# Shaping a minibinder for a flavin reductase-like protein

The target is a flavin reductase-like domain-containing protein. Its binding site is a short helix and the surrounding loops, where hydrophobic side chains lie among charged and polar ones.

Target sequence: MDEDAKKTALRMIPYGMYVLTSKSQDGQEVSAATVNWLTQTSFAPPLVAVGVKGDSTAHAHITDTGVFAVNVIGKDQLDTAFTFFKSLEREGDSIGGQAFVAGPETGCALLTNSPAWWECKVVSQLDQGDHTLFLGEVLEAGTRAEDQTILMRDHNLNYGG

Starting binder, 87 residues: SKKKPFSPDQFERARRMLRKVVEKARKQAEEKGNTNEVEFFDEMLDILENNANDYVLSGMKEFLLEYSKDHPAVAEEPQEFADIVDQ

In silico complex, binder last:
Amino acid sequence: MDEDAKKTALRMIPYGMYVLTSKSQDGQEVSAATVNWLTQTSFAPPLVAVGVKGDSTAHAHITDTGVFAVNVIGKDQLDTAFTFFKSLEREGDSIGGQAFVAGPETGCALLTNSPAWWECKVVSQLDQGDHTLFLGEVLEAGTRAEDQTILMRDHNLNYGG
Amino acid sequence: SKKKPFSPDQFERARRMLRKVVEKARKQAEEKGNTNEVEFFDEMLDILENNANDYVLSGMKEFLLEYSKDHPAVAEEPQEFADIVDQ
């Protein structure tokens, strides 16, 4: 396979960025990770697929609890995207210096600074390669502000290949 | 919380060091004619000046370490960079 062609072609995929959250069974641990491998895959039921790195805290939490939440990063919140590139631990009702509330359906963290969010239960997964594809059914969704999702292309970020 | 927050002196040193790394990456992108990357690094410099905190600095460090894998000139300072941000 031509590696330069593969890299070029796969980097044409447009991505938003989101903060994926999950938790330990007892809710004492919270994970938050910036992700871009996310898409809706069904309307009825509403399904979202997300690729999660297999050696991450988020992966361990989602595997253990079967739940996760997705927090939209607004178009002007690039600093939030950077905040969650590294694994962090909760500090009370905040993580990465950002306040959260527990989601009503899952208990997963919903960042109060996020313009929109949804909570999922895992209905299926595929463990092929270095990321697990989790298929989540949307249990609840909410909005806090009219905004647009940050787009990697608008910040000249390329990913893939 | 496992990580100790930066003291004011440590924070400023980390911010200055990250600025140096970003400026080097920006210069490299400019020399290659990658104007889109130059704009991105200008956004990082703006965040460092106006919106930085300990978590943003740590996240930028992770991004720049990954970026340096494809850009050896940036990698020429990885230990100094890692020492300041990771403490």
């Amino acid at each position: 396979m031509d590696e330069d062609a593969k890299k070029t072609a796969l980097r044409m995929i447009p991505y938003g960025m989101y903060v994926l959250t999950s938790k330990s069974q007892d809710g004492q641990e919270v994970s938050a990770a910036t992700v871009n491998w996310l898409t809706q895959t069904s309307f009825a039921p509403p399904l979202v697929a997300v690729g999660v790195k297999g050696d991450s805290t988020a992966h361990a939490h989602i595997t253990d609890t079967g739940v996760f939440a997705v927090n939209v990063i607004g178009k002007d919140q690039l600093d939030t995207a950077f905040t969650f590139f590294k694994s962090l631990e909760r500090e009370g009702d905040s993580i990465g210096g950002q306040a959260f509330v527990a989601g009503p359906e899952t208990g997963c963290a919903l960042l109060t600074n996020s313009p929109a969010w949804w909570e999922c239960k895992v209905v299926s997964q595929l463990d092929q390669g270095d990321h697990t594809l989790f298929l989540g059914e949307v249990l609840e969704a909410g909005t806090r502000a009219e905004d647009q999702t940050i787009l990697m292309r608008d910040h000249n970020l390329n990913y893939g290949g | 919380s496992k990580k100790k927050p930066f003291s004011p002196d440590q924070f400023e040193r980390a911010r200055r060091m990250l600025r140096k790394v970003v400026e080097k990456a920006r210069k490299q992108a400019e020399e290659k004619g990658n104007t889109n990357e130059v704009e991105f690094f200008d956004e990082m410099l703006d965040i460092l000046e106006n919106n930085a905190n300990d978590y943003v600095l740590s996240g930028m460090k992770e991004f720049l370490l990954e970026y340096s894998k494809d850009h050896p000139a940036v990698a020429e300072e990885p230990q100094e960079f890692a020492d300041i941000v990771d403490q």

All structures and effects on binding are computed, and none has been tested by experiment. Each step edits the reference, meaning the best design so far. Residues belong to the binder unless marked as the target's.

## The N-terminus and the two contact helices

Problem: K2R replaces Lys2, which forms a salt bridge with target Glu89. G59E replaces Gly59 in helix 3, which grazes target Phe82 and Phe85. Is the pair favourable or unfavourable for binding?

Solution: Strongly unfavourable, by prediction. The binder has no reliable pose. Arginine keeps the positive charge, so the likelier cause is glutamate crowding two aromatic rings, though the edits are not tested separately.

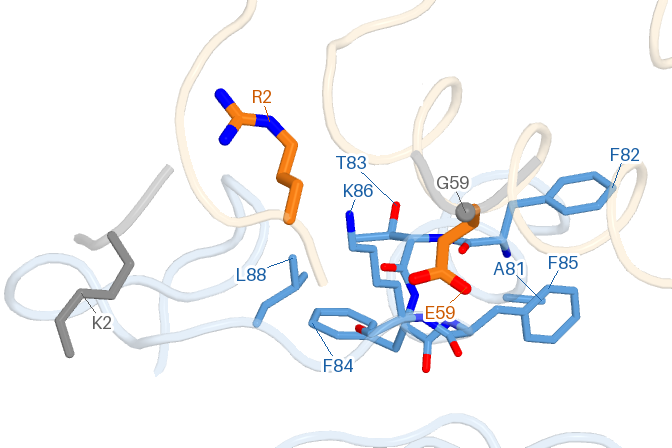
G59E and K2R, laid onto the earlier pose near target Phe82, Phe85 and Lys86, with old side chains gray, new ones orange and target residues blue. Each close-up shows one of several predicted models, with close polar atoms joined by dashes; a bond that most other predictions lack is treated as absent in the text.

Problem: S1H changes Ser1, which only brushes target Glu91. Is binding weaker or stronger?

Solution: Neither, in the model. His1 makes no lasting target contact, perhaps because the chain end is mobile.

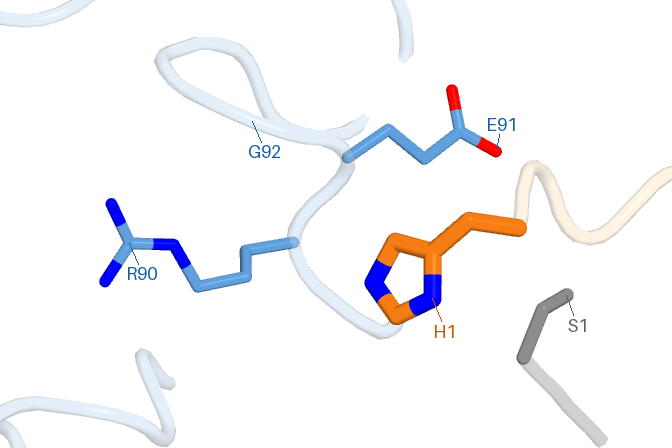
S1H near target Arg90, Glu91 and Gly92, with the old binder laid onto the new pose.

Problem: Asn36 in helix 2 rests against target Asn156. Does N36D give better affinity than the reference has?

Solution: No, predicted affinity is about equal. Asp36 keeps the contact, probably because it has nearly the same shape.

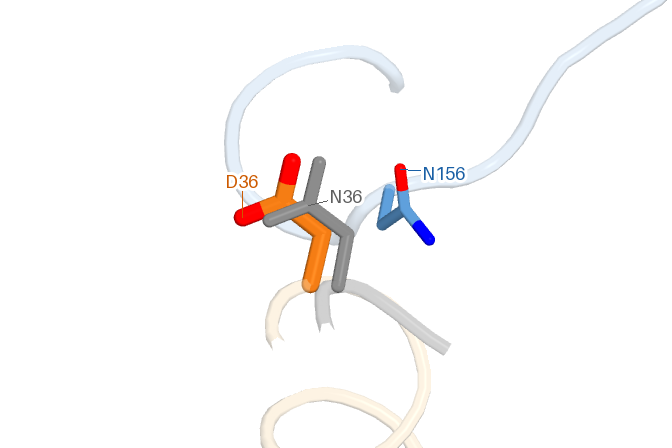
N36D beside target Asn156.

Problem: Tyr55 in helix 3 lies against target Leu88, Gly96 and Gly97 and hydrogen-bonds to target Glu91. Is Y55Q favourable or unfavourable?

Solution: It is predicted to be unfavourable, and the binder's placement becomes uncertain. Glutamine can hydrogen-bond, but probably cannot replace a flat ring lying over the exposed backbone of two glycines.

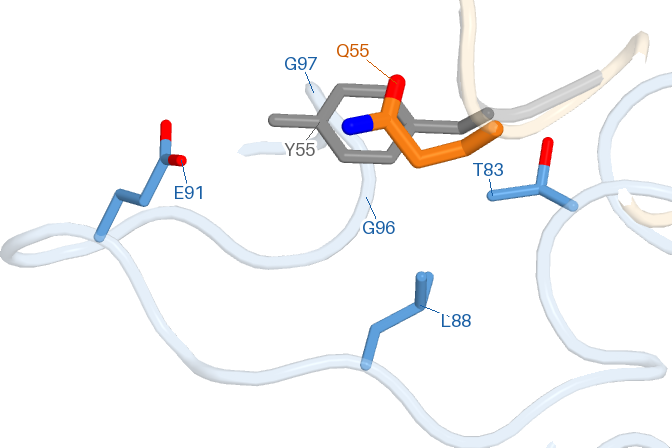
Y55Q with target Leu88, Glu91, Gly96 and Gly97.

Problem: Asn51 in helix 2 scarcely reaches target Asp79. Is binding weaker or stronger with N51K?

Solution: Much stronger, by prediction, and this variant becomes the reference. Lys51 lies along target Asp79 and hydrogen-bonds to the backbone of target Asp76. Its greater reach and positive charge plausibly suit this acidic patch.

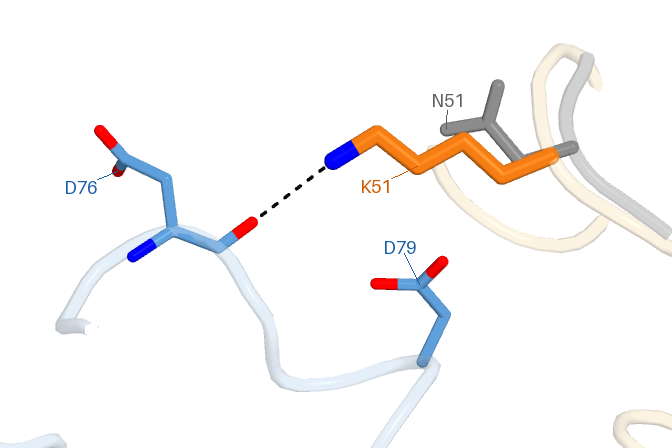
N51K with target Asp76 and Asp79.

Problem: Lys3, in the N-terminal loop, has no stable target contact in the reference. Does K3F improve affinity?

Solution: No, computed affinity is about equal, and the reference stands. Phe3 settles against target Leu88, but this hydrophobic contact seems insufficient alone.

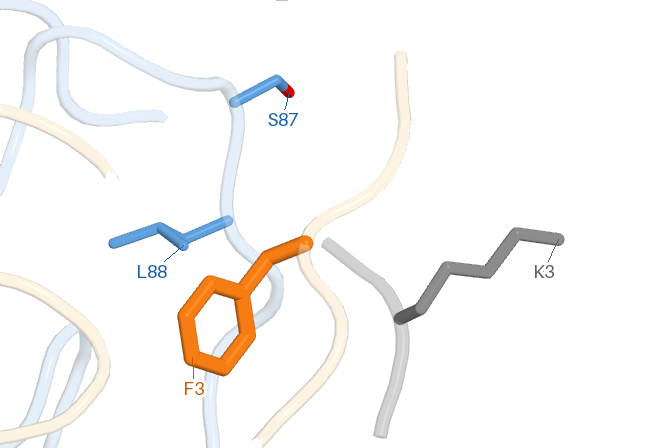
K3F near target Ser87 and Leu88, with the old binder laid onto the new pose.

Problem: K3F now comes with P78V in helix 4. Neither Lys3 nor Pro78 has a lasting target contact. Is the pair favourable or unfavourable?

Solution: Strongly favourable in the model, so both edits join N51K in the reference. Phe3 again meets target Leu88, while Val78 makes no stable target contact. Ser1 gains a backbone hydrogen bond to target Lys86, Lys2 forms a salt bridge with target Glu89, and Lys61 comes near the like-charged target Lys86. Since K3F alone looks neutral, P78V makes the difference in this background. Removing a proline may steady helix 4, but the contacts do not establish this.

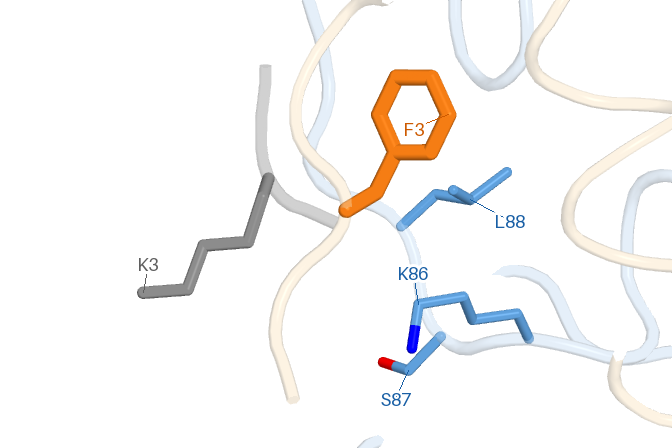
K3F with target Lys86, Ser87 and Leu88.

## Around target Phe85, Lys86 and Leu88

Problem: Gly59 lightly touches target Phe82 and Phe85. Is binding weaker or stronger with G59Y?

Solution: Much weaker, by prediction, with no dependable pose. Both tyrosine and glutamate here accompany an uncertain pose, suggesting that helix 3 passes too close to the target for a large side chain.

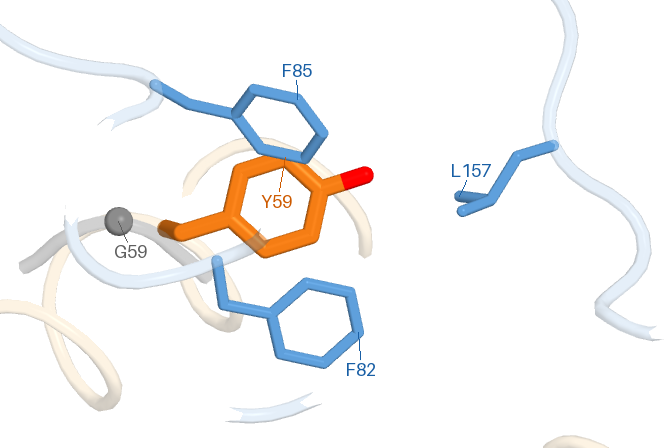
G59Y with target Phe82, Phe85 and Leu157.

Problem: N36L replaces Asn36, which now just grazes target Asn156. E62D shortens Glu62 in helix 3, which rests on target Phe85 and forms a salt bridge with target Lys86. Does the pair improve affinity?

Solution: No, predicted affinity is poorer. Leu36 brushes target Arg153 and Asp154. Asp62 keeps the salt bridge but loses target Phe85, and Tyr55 loses its hydrogen bond to target Glu91. Aspartate may be too short to do both of glutamate's jobs, though either edit could be responsible.

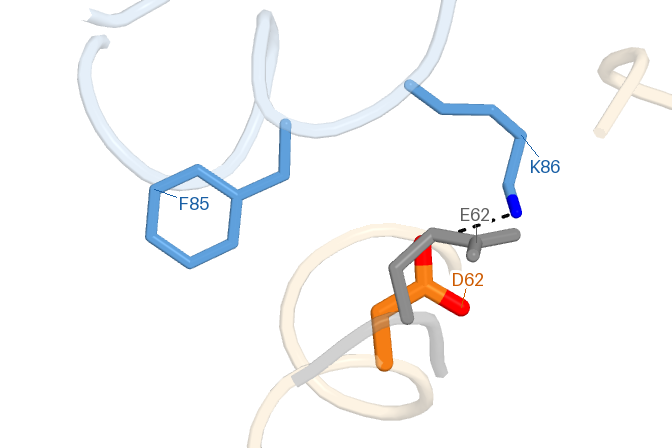
E62D with target Phe85 and Lys86.

Problem: In helix 3, K61F removes a positive charge near target Lys86, and F63I replaces a ring nestled among target Phe82, Phe85 and Leu157. Is the pair favourable or unfavourable?

Solution: Strongly unfavourable, as computed. Phe61 finds no stable partner. Ile63 touches the same three residues, while Glu62 loses target Phe85. A smaller, branched side chain may fill this hydrophobic patch less well, but the effect of F63I is not isolated.

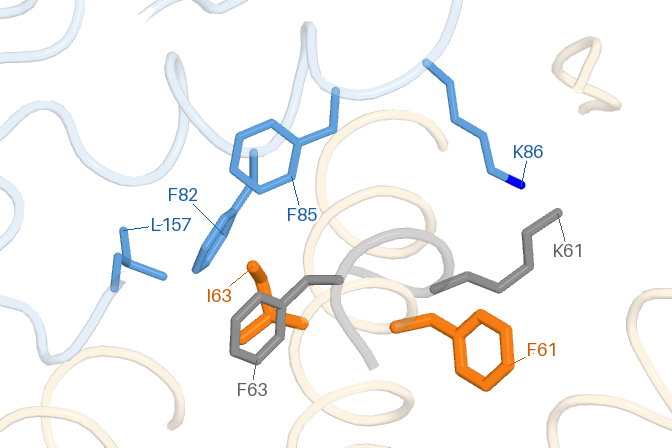
F63I and K61F with target Phe82, Phe85, Lys86 and Leu157.

Problem: S1Y replaces Ser1, which has a backbone hydrogen bond to target Lys86. S58W replaces Ser58 in helix 3, which skims the same lysine. Is binding weaker or stronger?

Solution: Much weaker, in the model. Tyr1 leans on target Lys86 without the hydrogen bond, Trp58 makes no lasting contact, and Glu62 loses target Phe85. Added bulk at either position may disturb the fit around this loop.

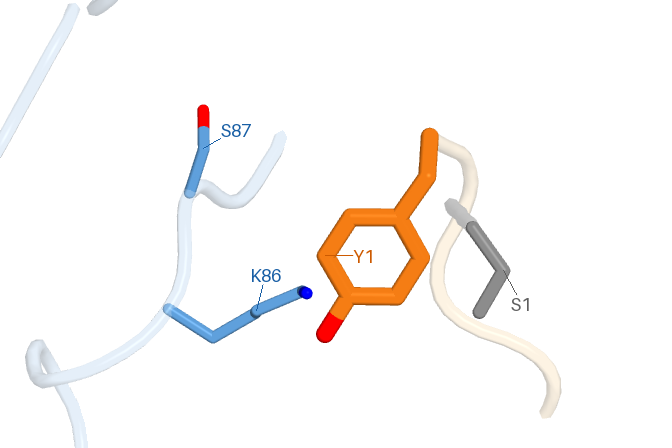
S1Y with target Lys86 and Ser87.

Problem: Phe3 sits against target Leu88. Does F3L give better affinity than the reference has?

Solution: No, expected affinity is poorer. Leu3 still touches target Leu88, but Ser1 loses its hydrogen bond and Lys2 its salt bridge. In this background, the ring may help position the whole N-terminal loop.

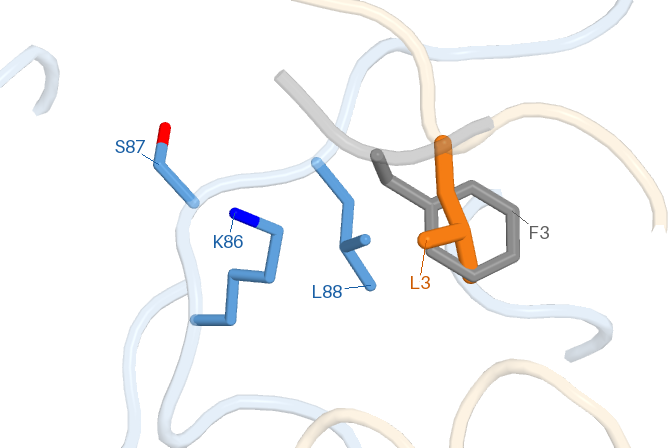
F3L with target Lys86, Ser87 and Leu88.

Problem: Lys61 sits near the positive charge of target Lys86. Is K61R favourable or unfavourable?

Solution: Neither; it looks neutral in the model. Arg61 keeps the charge and has no stable target contact, suggesting that this position contributes little directly.

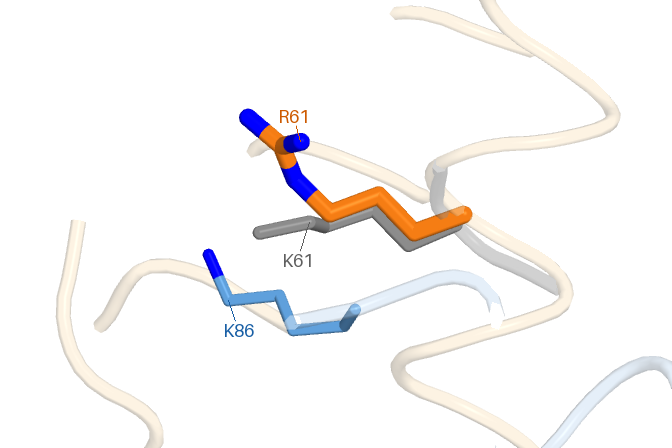
K61R with target Lys86.

## Helix 2 and the flanks of the hydrophobic patch

Problem: Phe40 in helix 2 nestles against target Leu78, Phe82 and Leu157. Is binding weaker or stronger with F40Q?

Solution: Much weaker, by prediction. Gln40 trades all three contacts for one with target His155. Lys51 gains a salt bridge to target Asp79 but loses its hydrogen bond to the target backbone, and Glu62 loses target Phe85. A polar amide is probably poor cover for this hydrophobic surface.

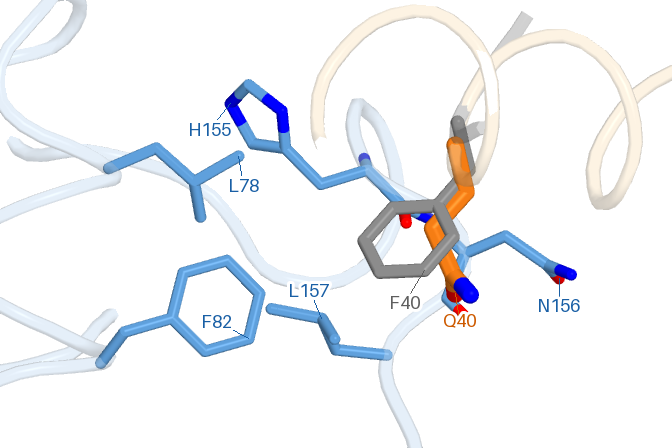
F40Q with target Leu78, Phe82, His155 and Leu157.

Problem: E43M replaces Glu43 in helix 2, which rests on target Leu78, and K61M replaces Lys61 near target Lys86. Does the pair improve affinity?

Solution: No, modelled affinity is poorer. Met43 touches target Leu78 and His155, and Met61 has no lasting contact. Despite new contacts elsewhere, Ser1 and Tyr55 lose their hydrogen bonds to the target. Those losses may outweigh the gains, though neither edit can be singled out.

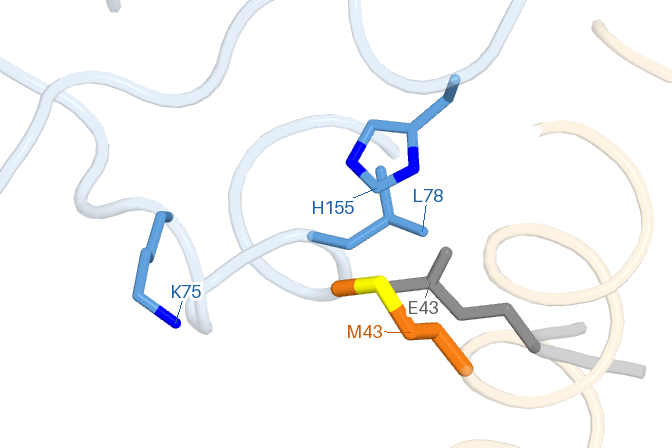
E43M with target Lys75, Leu78 and His155.

Problem: E43K reverses the charge of Glu43, which contacts target Leu78. Is it favourable or unfavourable?

Solution: Neither; the prediction is neutral. Lys43 touches target His155 instead, as Phe40 now does too, and Glu37 hydrogen-bonds to target Asn156. A negative charge seems unnecessary at position 43.

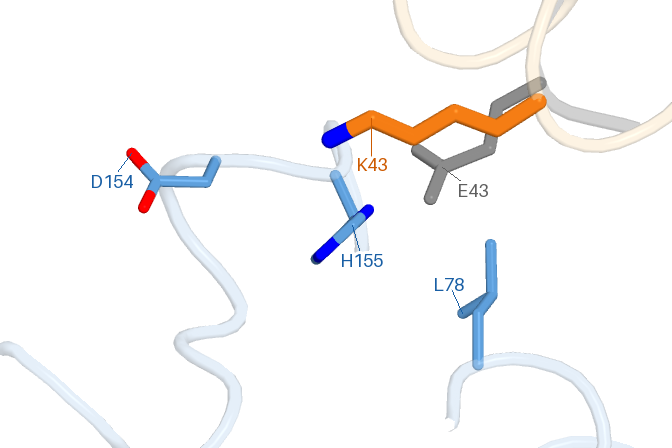
E43K with target Leu78, Asp154 and His155.

Problem: F3L and Y55T replace two rings that touch target Leu88. Tyr55 also covers target Gly96 and Gly97 and hydrogen-bonds to target Glu91. Is binding weaker or stronger?

Solution: Much weaker, as computed. Leu3 and Thr55 both reach target Leu88, but the tyrosine's other contacts vanish, as do the hydrogen bonds of Ser1 and Lys51. Both edits probably contribute, since F3L and Y55Q each weaken predicted binding alone.

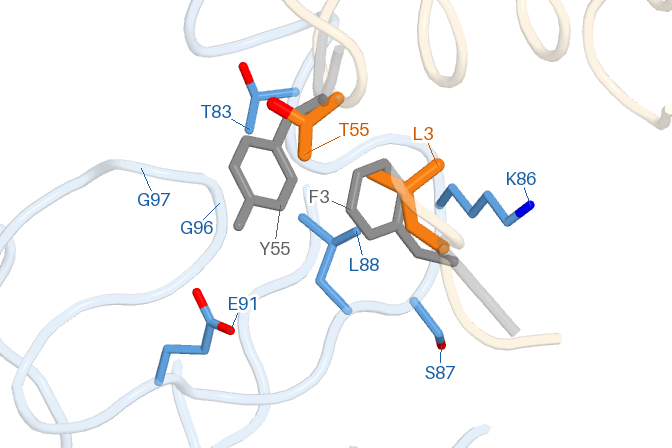
Y55T and F3L with target Leu88, Glu91, Gly96 and Gly97.

Problem: Asn36 only skims target Asn156 in the current reference. Does N36D improve affinity in this background?

Solution: No, predicted affinity is again about equal. Asp36 has no stable target contact, while neighbouring Glu37 hydrogen-bonds to target Asn156. This edge of the interface appears to tolerate the added charge.

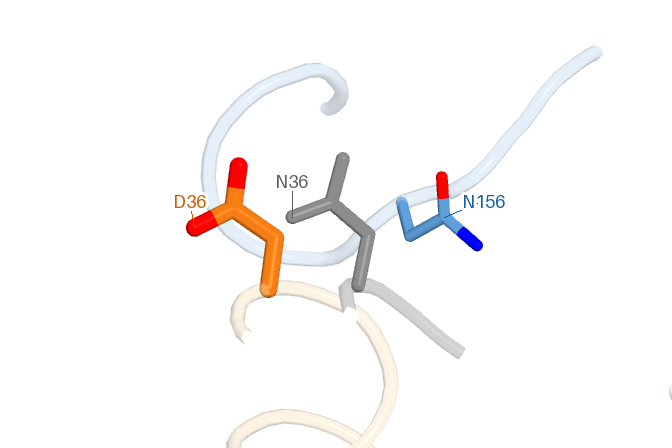
N36D with target Asn156.

## The whole interface

The best design carries K3F, N51K and P78V. It is predicted to bind far better than the start, with a confidently modelled interface.

Final sequence: SKFKPFSPDQFERARRMLRKVVEKARKQAEEKGNTNEVEFFDEMLDILENKANDYVLSGMKEFLLEYSKDHPAVAEEVQEFADIVDQ

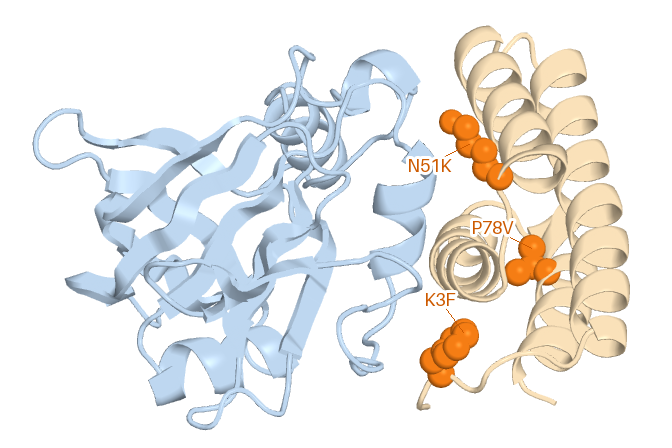
The final complex, with the target pale blue, the binder pale orange and the side chains changed by K3F, N51K and P78V as orange spheres.

The predictions favour a hydrophobic centre over target Leu78, Phe82, Phe85 and Leu157. Phe40 and Phe63 supply the rings, with the clearer evidence for Phe40. Met44, Ile47 and Met60 also touch target Phe82, though no step varies them.

Around that centre, they favour a long, positive Lys51 beside target Asp76 and Asp79, and the ring and hydroxyl of Tyr55 against target Gly96, Gly97 and Glu91. Glu62 appears to have the length to reach both target Phe85 and Lys86. Phe3 is preferred to leucine on target Leu88 when Val78 replaces the proline in helix 4.

Asp36, Lys43 and Arg61 are tolerated without predicted gain. The models argue against large side chains at position 59, a polar replacement for Phe40, and loss of the rings at positions 3 and 55. Less directly, they discourage enlarging Ser1 and Ser58 together, and none of the variants with a hydrophobic residue at position 36, 43 or 61 is predicted to help.